# Reshaping a minibinder against a Methylobacterium DNA-binding protein

The target, a DNA-binding protein from an unclassified Methylobacterium (possibly a single domain): MSDTENWLNSAEVRGRYRISAATLNRWDRDEALEFPAPMVINRRKLYPFSKLLTWERSQASAARRRATA

The starting binder, 92 residues long: SLSPEDQETLFIFTVRAAVMYGEIQRYKKKPGVSKKSIKKLQELLALAEEKIAEMKENPEEAKKNILKIKKENDEIIDKIVAALEALAAANQ

Predicted complex (target, then binder):
């Protein structure tokens, strides 16, 4: 039927990873991290959940490669 | 084996540790960054990774102590976050 993306606000993202607002801002600016870019609506950041999941899998894969190196 | 909820907890711990590892390595390469600060961060990260390894290798014990493990990991992460924020402020 309708195809919608789930969106997390900054508080929800901070809660998911248990990080501070300063850390989330740092992640947003870290080009090497490739953290999903938020959409900004009315000065509020909204993060696409599907892209967060894809990014998380990438980070977990990198950790596995380090453990075997 | 870990419950679905505990598997999610382990996954999130893994993601956070991987991110912080990369951040520490990038700061390690920057000029003027204190080697003592980097070593402290590496020690804290090793403790967090030890908790991850314990959950993977001893899932029945992890299930019994999951609230304690989460609290300990979160405390370690908070220290890493604070130290990284201090490095970012000093290096801007």
């Amino acid at each position: 039927m309708s195809d919608t993306e789930n969106w997390l606000n900054s508080a929800e993202v901070r809660g998911r990873y248990r990080i501070s607002a300063a850390t989330l801002n740092r992640w947003d600016r870290d080009e090497a991290l490739e953290f999903p870019a938020p959409m900004v609506i009315n000065r509020r950041k909204l993060y696409p959940f599907s892209k967060l999941l894809t990014w998380e899998r990438s980070q977990a894969s990198a950790a596995r490669r380090r453990a075997t190196a | 084996s870990l419950s679905p909820e505990d598997q999610e907890t382990l996954f999130i711990f893994t993601v956070r540790a991987a991110v912080m590892y990369g951040e520490i390595q990038r700061y390690k390469k920057k000029p003027g960054v204190s080697k003592k600060s980097i070593k402290k961060l590496q020690e804290l990260l090793a403790l967090a990774e030890e908790k991850i390894a314990e959950m993977k290798e001893n899932p029945e014990e992890a299930k019994k102590n999951i609230l304690k493990i989460k609290k300990e990991n979160d405390e370690i992460i908070d220290k890493i976050v604070a130290a990284l924020e201090a490095l970012a402020a000093a290096n801007q």

The site includes a nonpolar patch formed by target Tyr17, Trp27, Leu33 and Trp55, with arginines, acidic residues and a loop (target Arg18 to Ser20) nearby. The starting binder meets it mainly through helix 1, with further contacts from helices 2 and 3.

All structures here are modelled, so every effect on binding is a prediction, not a measurement. Each variant is built from and compared with the template, the best design so far, and its replacements are carried forward only if it ranks better. Residues belong to the binder unless marked as the target's.

## 1. What does Arg16→Met/Lys30→Arg do?

The variant ranks better and becomes the template. Arg16, in helix 1, packs on target Tyr17 and hydrogen-bonds to its backbone. Methionine gives up that bond but reaches target Trp27 as well, and its flexible nonpolar chain plausibly suits these rings. Loop position 30 has no stable contact with either side chain, though a contribution cannot be excluded.

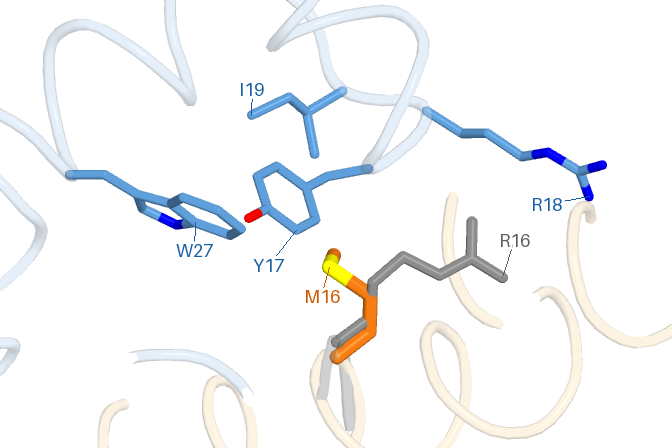
Arg16→Met beside target Tyr17, Arg18, Ile19 and Trp27, with the old side chain gray, the new one orange and target residues blue. Here and below, any dashes link polar atoms that lie close in one sampled model; the text counts only contacts that most of the models share.

## 2. How does Thr9→Ser/Met16→Glu/Leu84→Phe fare?

Predicted binding is far weaker, and no reliable pose emerges. Thr9 only grazes target Arg18, as Leu84 does target Arg26. Glutamate puts a negative charge where Met16 lies against aromatic rings, a likely cost, although the three replacements cannot be separated.

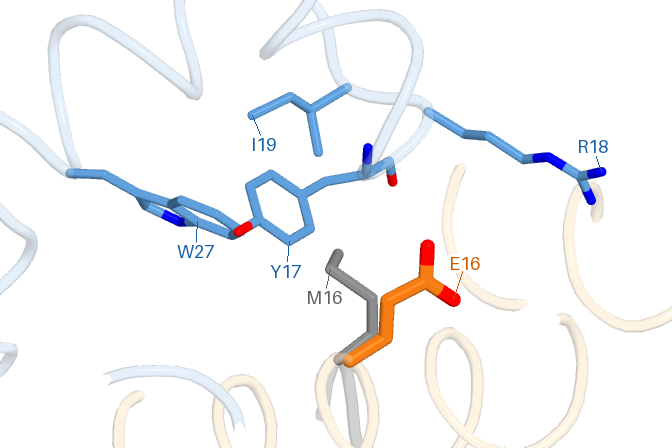
Met16→Glu overlaid on the template's pose, near target Tyr17, Arg18, Ile19 and Trp27.

## 3. What follows from Phe11→Asn/Glu85→Gln?

The modelled interface deteriorates sharply. Phe11 spreads over target Glu56, Arg57 and Ala60, whereas the smaller, polar asparagine touches only Ala60. In helix 3, Gln85 keeps none of glutamate's hydrogen bonds to target Ser20 and Thr23. The binder shifts, perhaps because it has lost support on two helices at once.

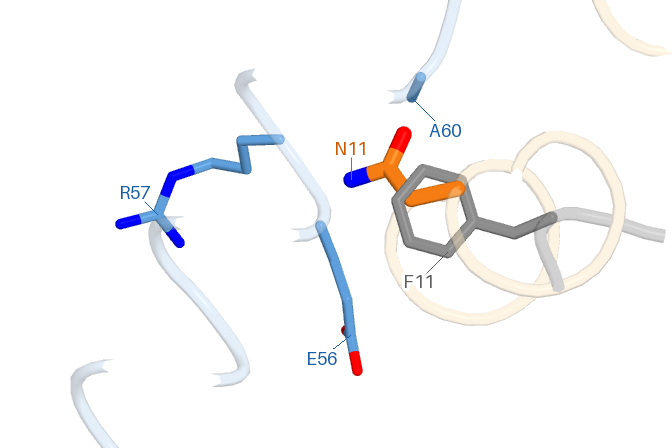
Phe11→Asn with target Glu56, Arg57 and Ala60.

## 4. What is the effect of Met16→Gln/Arg26→Ser?

Computed binding goes down steeply. Gln16 hydrogen-bonds to the backbone of target Tyr17 but lacks methionine's packing on that residue and target Trp27. Ser26, short and neutral, loses the salt bridge to target Asp30 and the contact with target Ala32. Either loss could matter.

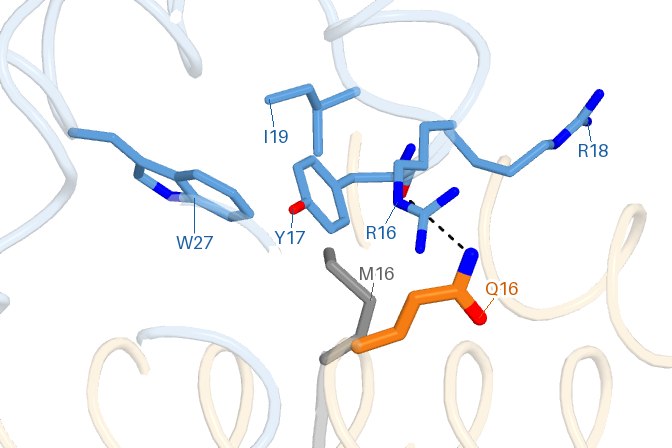
Met16→Gln among target Arg16, Tyr17, Arg18, Ile19 and Trp27.

## 5. Where does Val15→Arg/Ala18→Tyr rank?

It ranks far worse, with no dependable pose. In the template, Val15 nestles against target Trp55, Glu56 and Gln59, and Ala18 rests on that same glutamine. Both new side chains are much larger and probably keep helix 1 from seating.

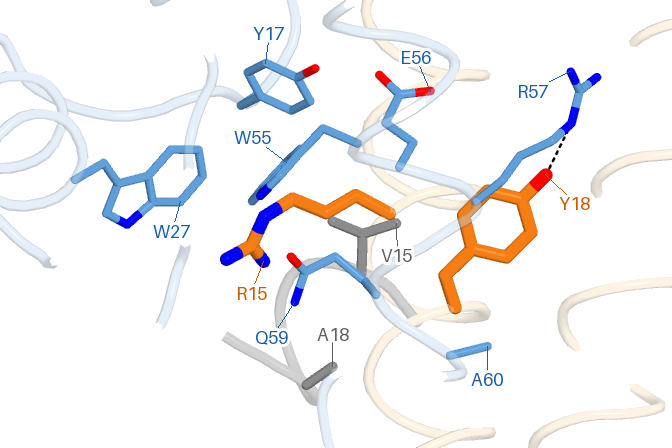
Val15→Arg/Ala18→Tyr with target Tyr17, Trp27, Trp55, Glu56, Arg57, Gln59 and Ala60.

## 6. And Val15→Tyr/Ala18→Ile?

This too is expected to be a much weaker binder, and its placement is uncertain. Neither new residue is charged, which suggests that bulk alone is enough to disrupt the close approach to target Trp55 and Gln59.

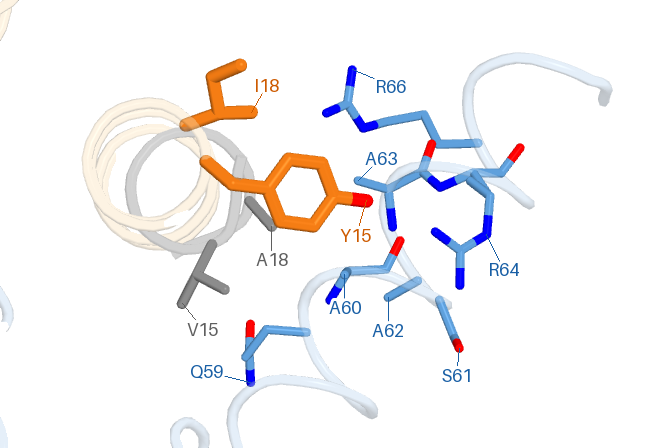
Val15→Tyr/Ala18→Ile overlaid on the template's pose, with target Gln59 through Arg64, and Arg66.

## 7. What happens with Val19→Phe/Glu85→Arg?

Predicted binding is far weaker, and the model settles on no clear pose. Val19 sits among target Trp27, Leu33, Trp55 and Gln59, where a phenyl ring may not fit. Arg85 also reverses the charge of a side chain that accepts hydrogen bonds from target Ser20 and Thr23, so the cause is unresolved.

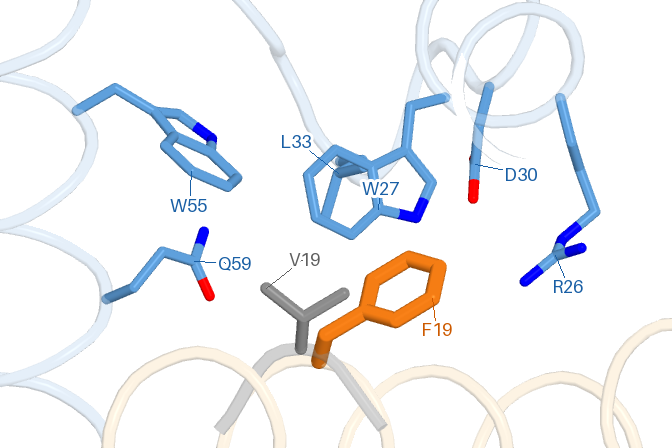
Val19→Phe overlaid on the template's pose, amid target Arg26, Trp27, Asp30, Leu33, Trp55 and Gln59.

## 8. How does Glu8→Phe/Val15→Ile/Tyr21→Phe compare?

The variant ranks far worse. Phe8 trades a salt bridge with target Arg16 for packing, while Ile15 keeps valine's partners and Phe21 still lies on target Arg66. Phe11, Ile12 and Thr14 each lose some contact. The missing charge pair or isoleucine's extra carbon might loosen helix 1, but neither is tested alone.

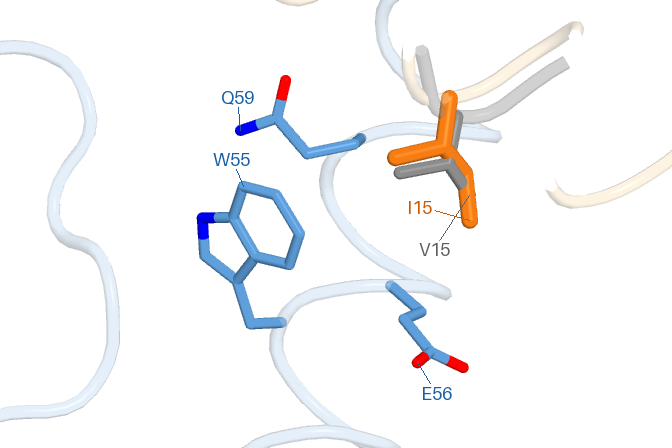
Val15→Ile against target Trp55, Glu56 and Gln59.

## 9. What does Met16→Arg/Ile77→Val do?

Computed binding goes up, making this the new template. The restored Arg16 hydrogen-bonds to the backbones of target Tyr17 and Arg18, though it sits near the latter's positive charge. Position 77 has no lasting contact before or after, and Phe11, Asp74 and Glu85 each lose an interaction. Since variant 1 improved while removing this arginine, the accompanying replacements may matter, and the contacts do not settle which residue 16 is preferable.

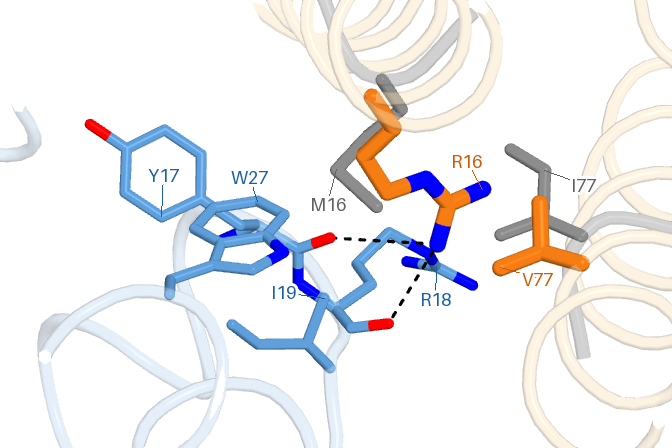
Met16→Arg/Ile77→Val, showing target Tyr17, Arg18, Ile19 and Trp27.

## 10. How does Lys70→Leu/Asn73→Tyr/Asp78→Asn fare?

The modelled interface improves, and this variant takes over as the template. All three positions are in helix 3. Asp78 has no stable partner, but Asn78 packs on target Ala22 and hydrogen-bonds to target Thr23 and Arg26, a good use of an amide that both donates and accepts.

Leu70 loses lysine's slight contact with target Arg18, possibly easing repulsion, and position 73 still has no steady partner. Leu67 now packs on target Arg18, while Asp74 switches its salt bridge from there to target Arg26. The gain may reflect this wider rearrangement and cannot be assigned to one replacement.

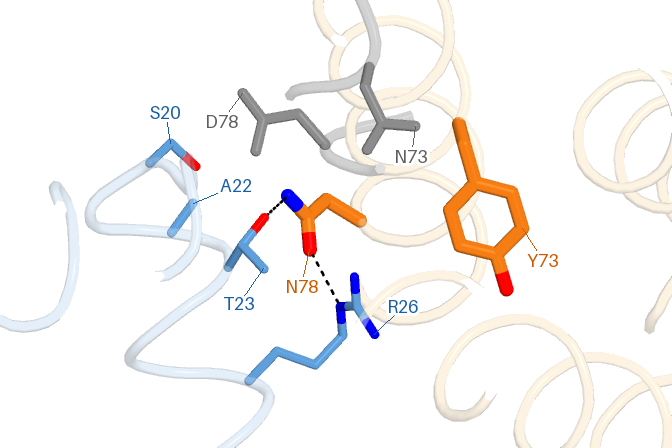
Asp78→Asn and Asn73→Tyr near target Ser20, Ala22, Thr23 and Arg26, with the old binder overlaid on the new pose.

## 11. What follows from Leu70→Lys/Val77→Ile?

Predicted binding is much weaker with these two reversals. Val77 packs on target Arg26, but Ile77 meets target Arg18 instead as the binder shifts, and Glu8 loses its salt bridge. Position 70 has no steady contact in either design. One or both positions may help set how helix 3 lies.

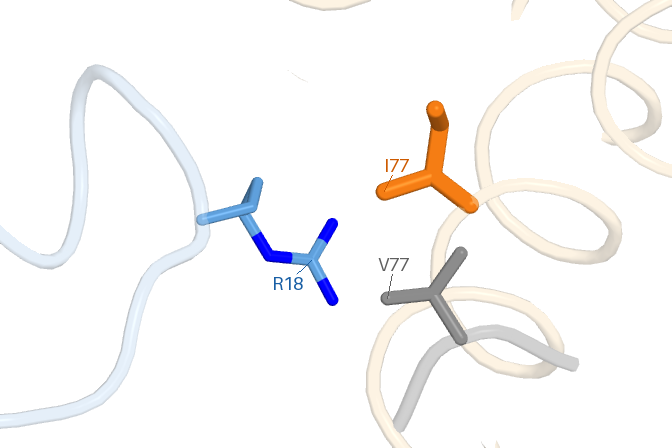
Val77→Ile beside target Arg18, with the old binder overlaid on the new pose.

## 12. Where does Leu67→Tyr/Glu85→Trp rank?

It ranks far worse. Tyr67 loses leucine's packing on target Arg18. Glu85, now paired with target Arg29, gives way to an uncharged ring that lies on target Ile19 and Ser20. The pose moves and Val15 leaves target Trp55, so the new packing apparently fails to repay the losses.

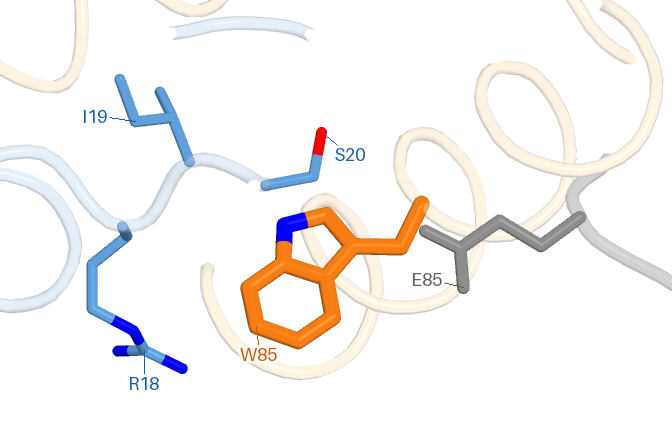
Glu85→Trp with target Arg18, Ile19 and Ser20, the old binder overlaid on the new pose.

## 13. What is the effect of Val19→Arg/Asp74→Asn?

Computed binding goes down sharply, leaving no trustworthy pose. Arg19 brings a long, charged chain to the nonpolar pocket by target Trp27 and Trp55, where burial is probably costly. Asn74 also removes the charge that pairs with target Arg26.

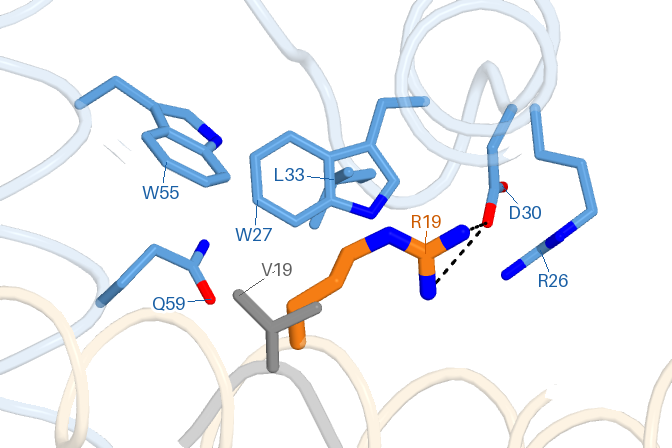
Val19→Arg amid target Arg26, Trp27, Asp30, Leu33, Trp55 and Gln59.

## 14. How does Phe11→Met/Ile12→Met/Glu23→Lys compare?

A much weaker binder is expected, with no well-defined placement. Flexible methionines may pack less well than Phe11 on target Glu56 and Ala60, or Ile12 on target Arg16 and Tyr17. Lys23 could complement target Asp30, but it faces target Arg26 with a like charge where glutamate forms a salt bridge.

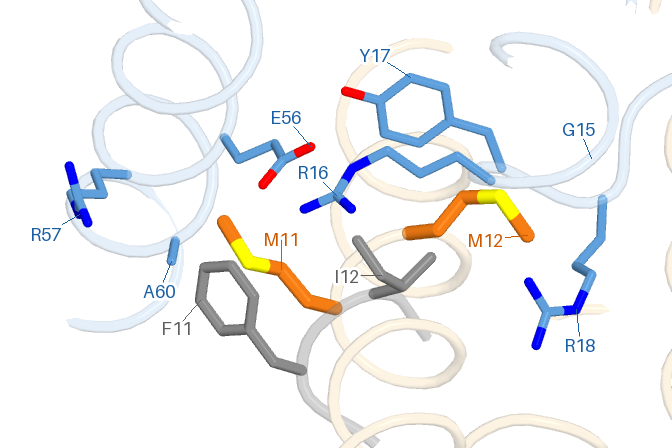
Phe11→Met and Ile12→Met overlaid on the template's pose, with target Gly15 through Arg18, Glu56, Arg57 and Ala60.

## 15. What happens with Thr9→Ser/Val15→Ser?

The variant ranks worse. Position 9 grazes target Arg18 either way. Ser15 touches target Glu56 and hydrogen-bonds to its backbone, but lacks valine's packing on target Trp55 and Gln59. Arg16 also loses some contacts. A small polar group seems to fit here while leaving nonpolar surface unused.

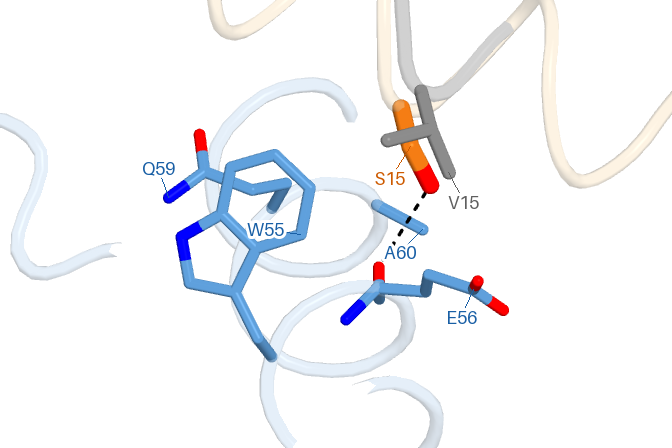
Val15→Ser with target Trp55, Glu56, Gln59 and Ala60.

## 16. And Thr9→Ser/Val15→Phe?

The modelled interface deteriorates severely, and no convincing pose remains. This variant differs from the previous one only at position 15, so phenylalanine fares worse there than serine. The space beside target Trp55 appears to tolerate too small a side chain better than too large a one.

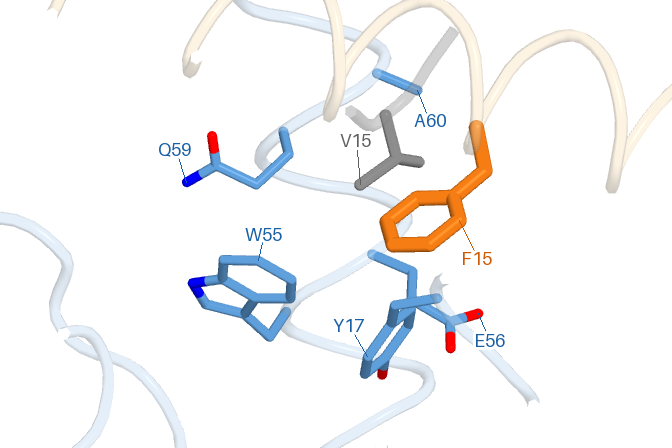
Val15→Phe with target Tyr17, Trp55, Glu56, Gln59 and Ala60.

## 17. What does Tyr27→Ile/Leu67→Asn do?

Predicted binding is weaker. Ile27 loses tyrosine's light touch on target Arg26, and polar Asn67 loses the packing on target Arg18. Asp74 swings back to that arginine, and both it and Val77 leave target Arg26. Leu67 may help position helix 3, though Tyr27 could contribute too.

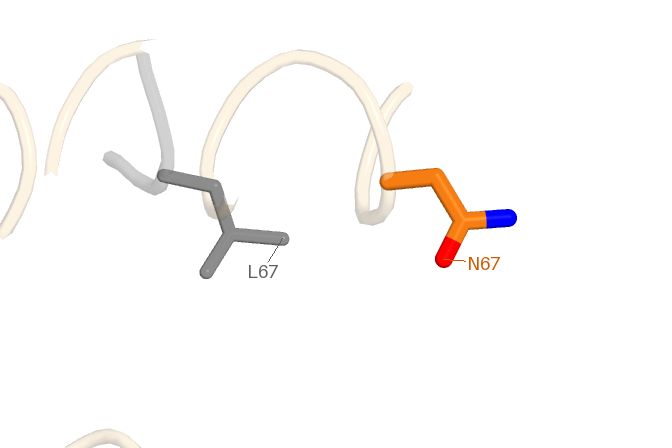
Leu67→Asn with the old binder overlaid on the new pose and no target residue near enough to draw.

## The resulting design

Variant 10 is the best overall, ranking far better than the start, with a confidently predicted interface. It carries Lys30→Arg/Lys70→Leu/Asn73→Tyr/Ile77→Val/Asp78→Asn, and position 16 is back to arginine.

Its sequence: SLSPEDQETLFIFTVRAAVMYGEIQRYKKRPGVSKKSIKKLQELLALAEEKIAEMKENPEEAKKNILKILKEYDEIVNKIVAALEALAAANQ

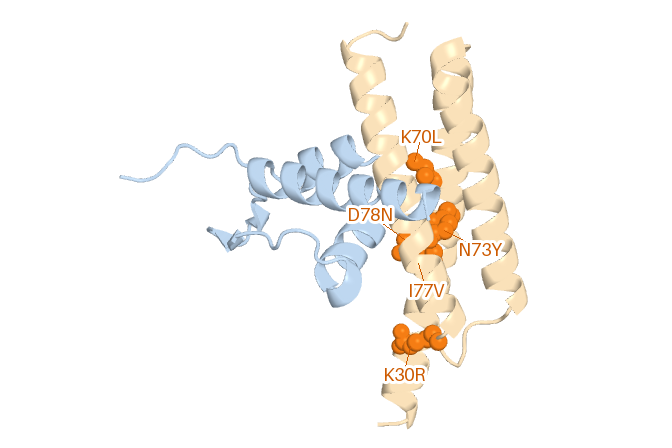
The final complex, with the target pale blue, the binder pale orange and side chains that differ from the start as orange spheres.

## What this target wants from a binder

The predictions favor a close-fitting helix 1, with compact Val15, Ala18 and Val19 against the surface around target Trp55 and Gln59, flanked by nonpolar Phe11 and Ile12. Position 16 suits a long side chain, arginine or methionine, that reaches target Tyr17 and Trp27. At the edges, they favor Glu8, Glu23 and Arg26, paired with target Arg16, Arg26 and Asp30 respectively.

On helix 3, they favor Leu67 on target Arg18; acidic Asp74, small Val77 and hydrogen-bonding Asn78 around target Arg26; and Glu85 facing target Arg29.

They argue against added bulk at positions 15, 18 and 19, new charges against the aromatic patch, and removing the edge salt bridges. Because every variant combines replacements, these preferences are firmer as a pattern than for any single residue.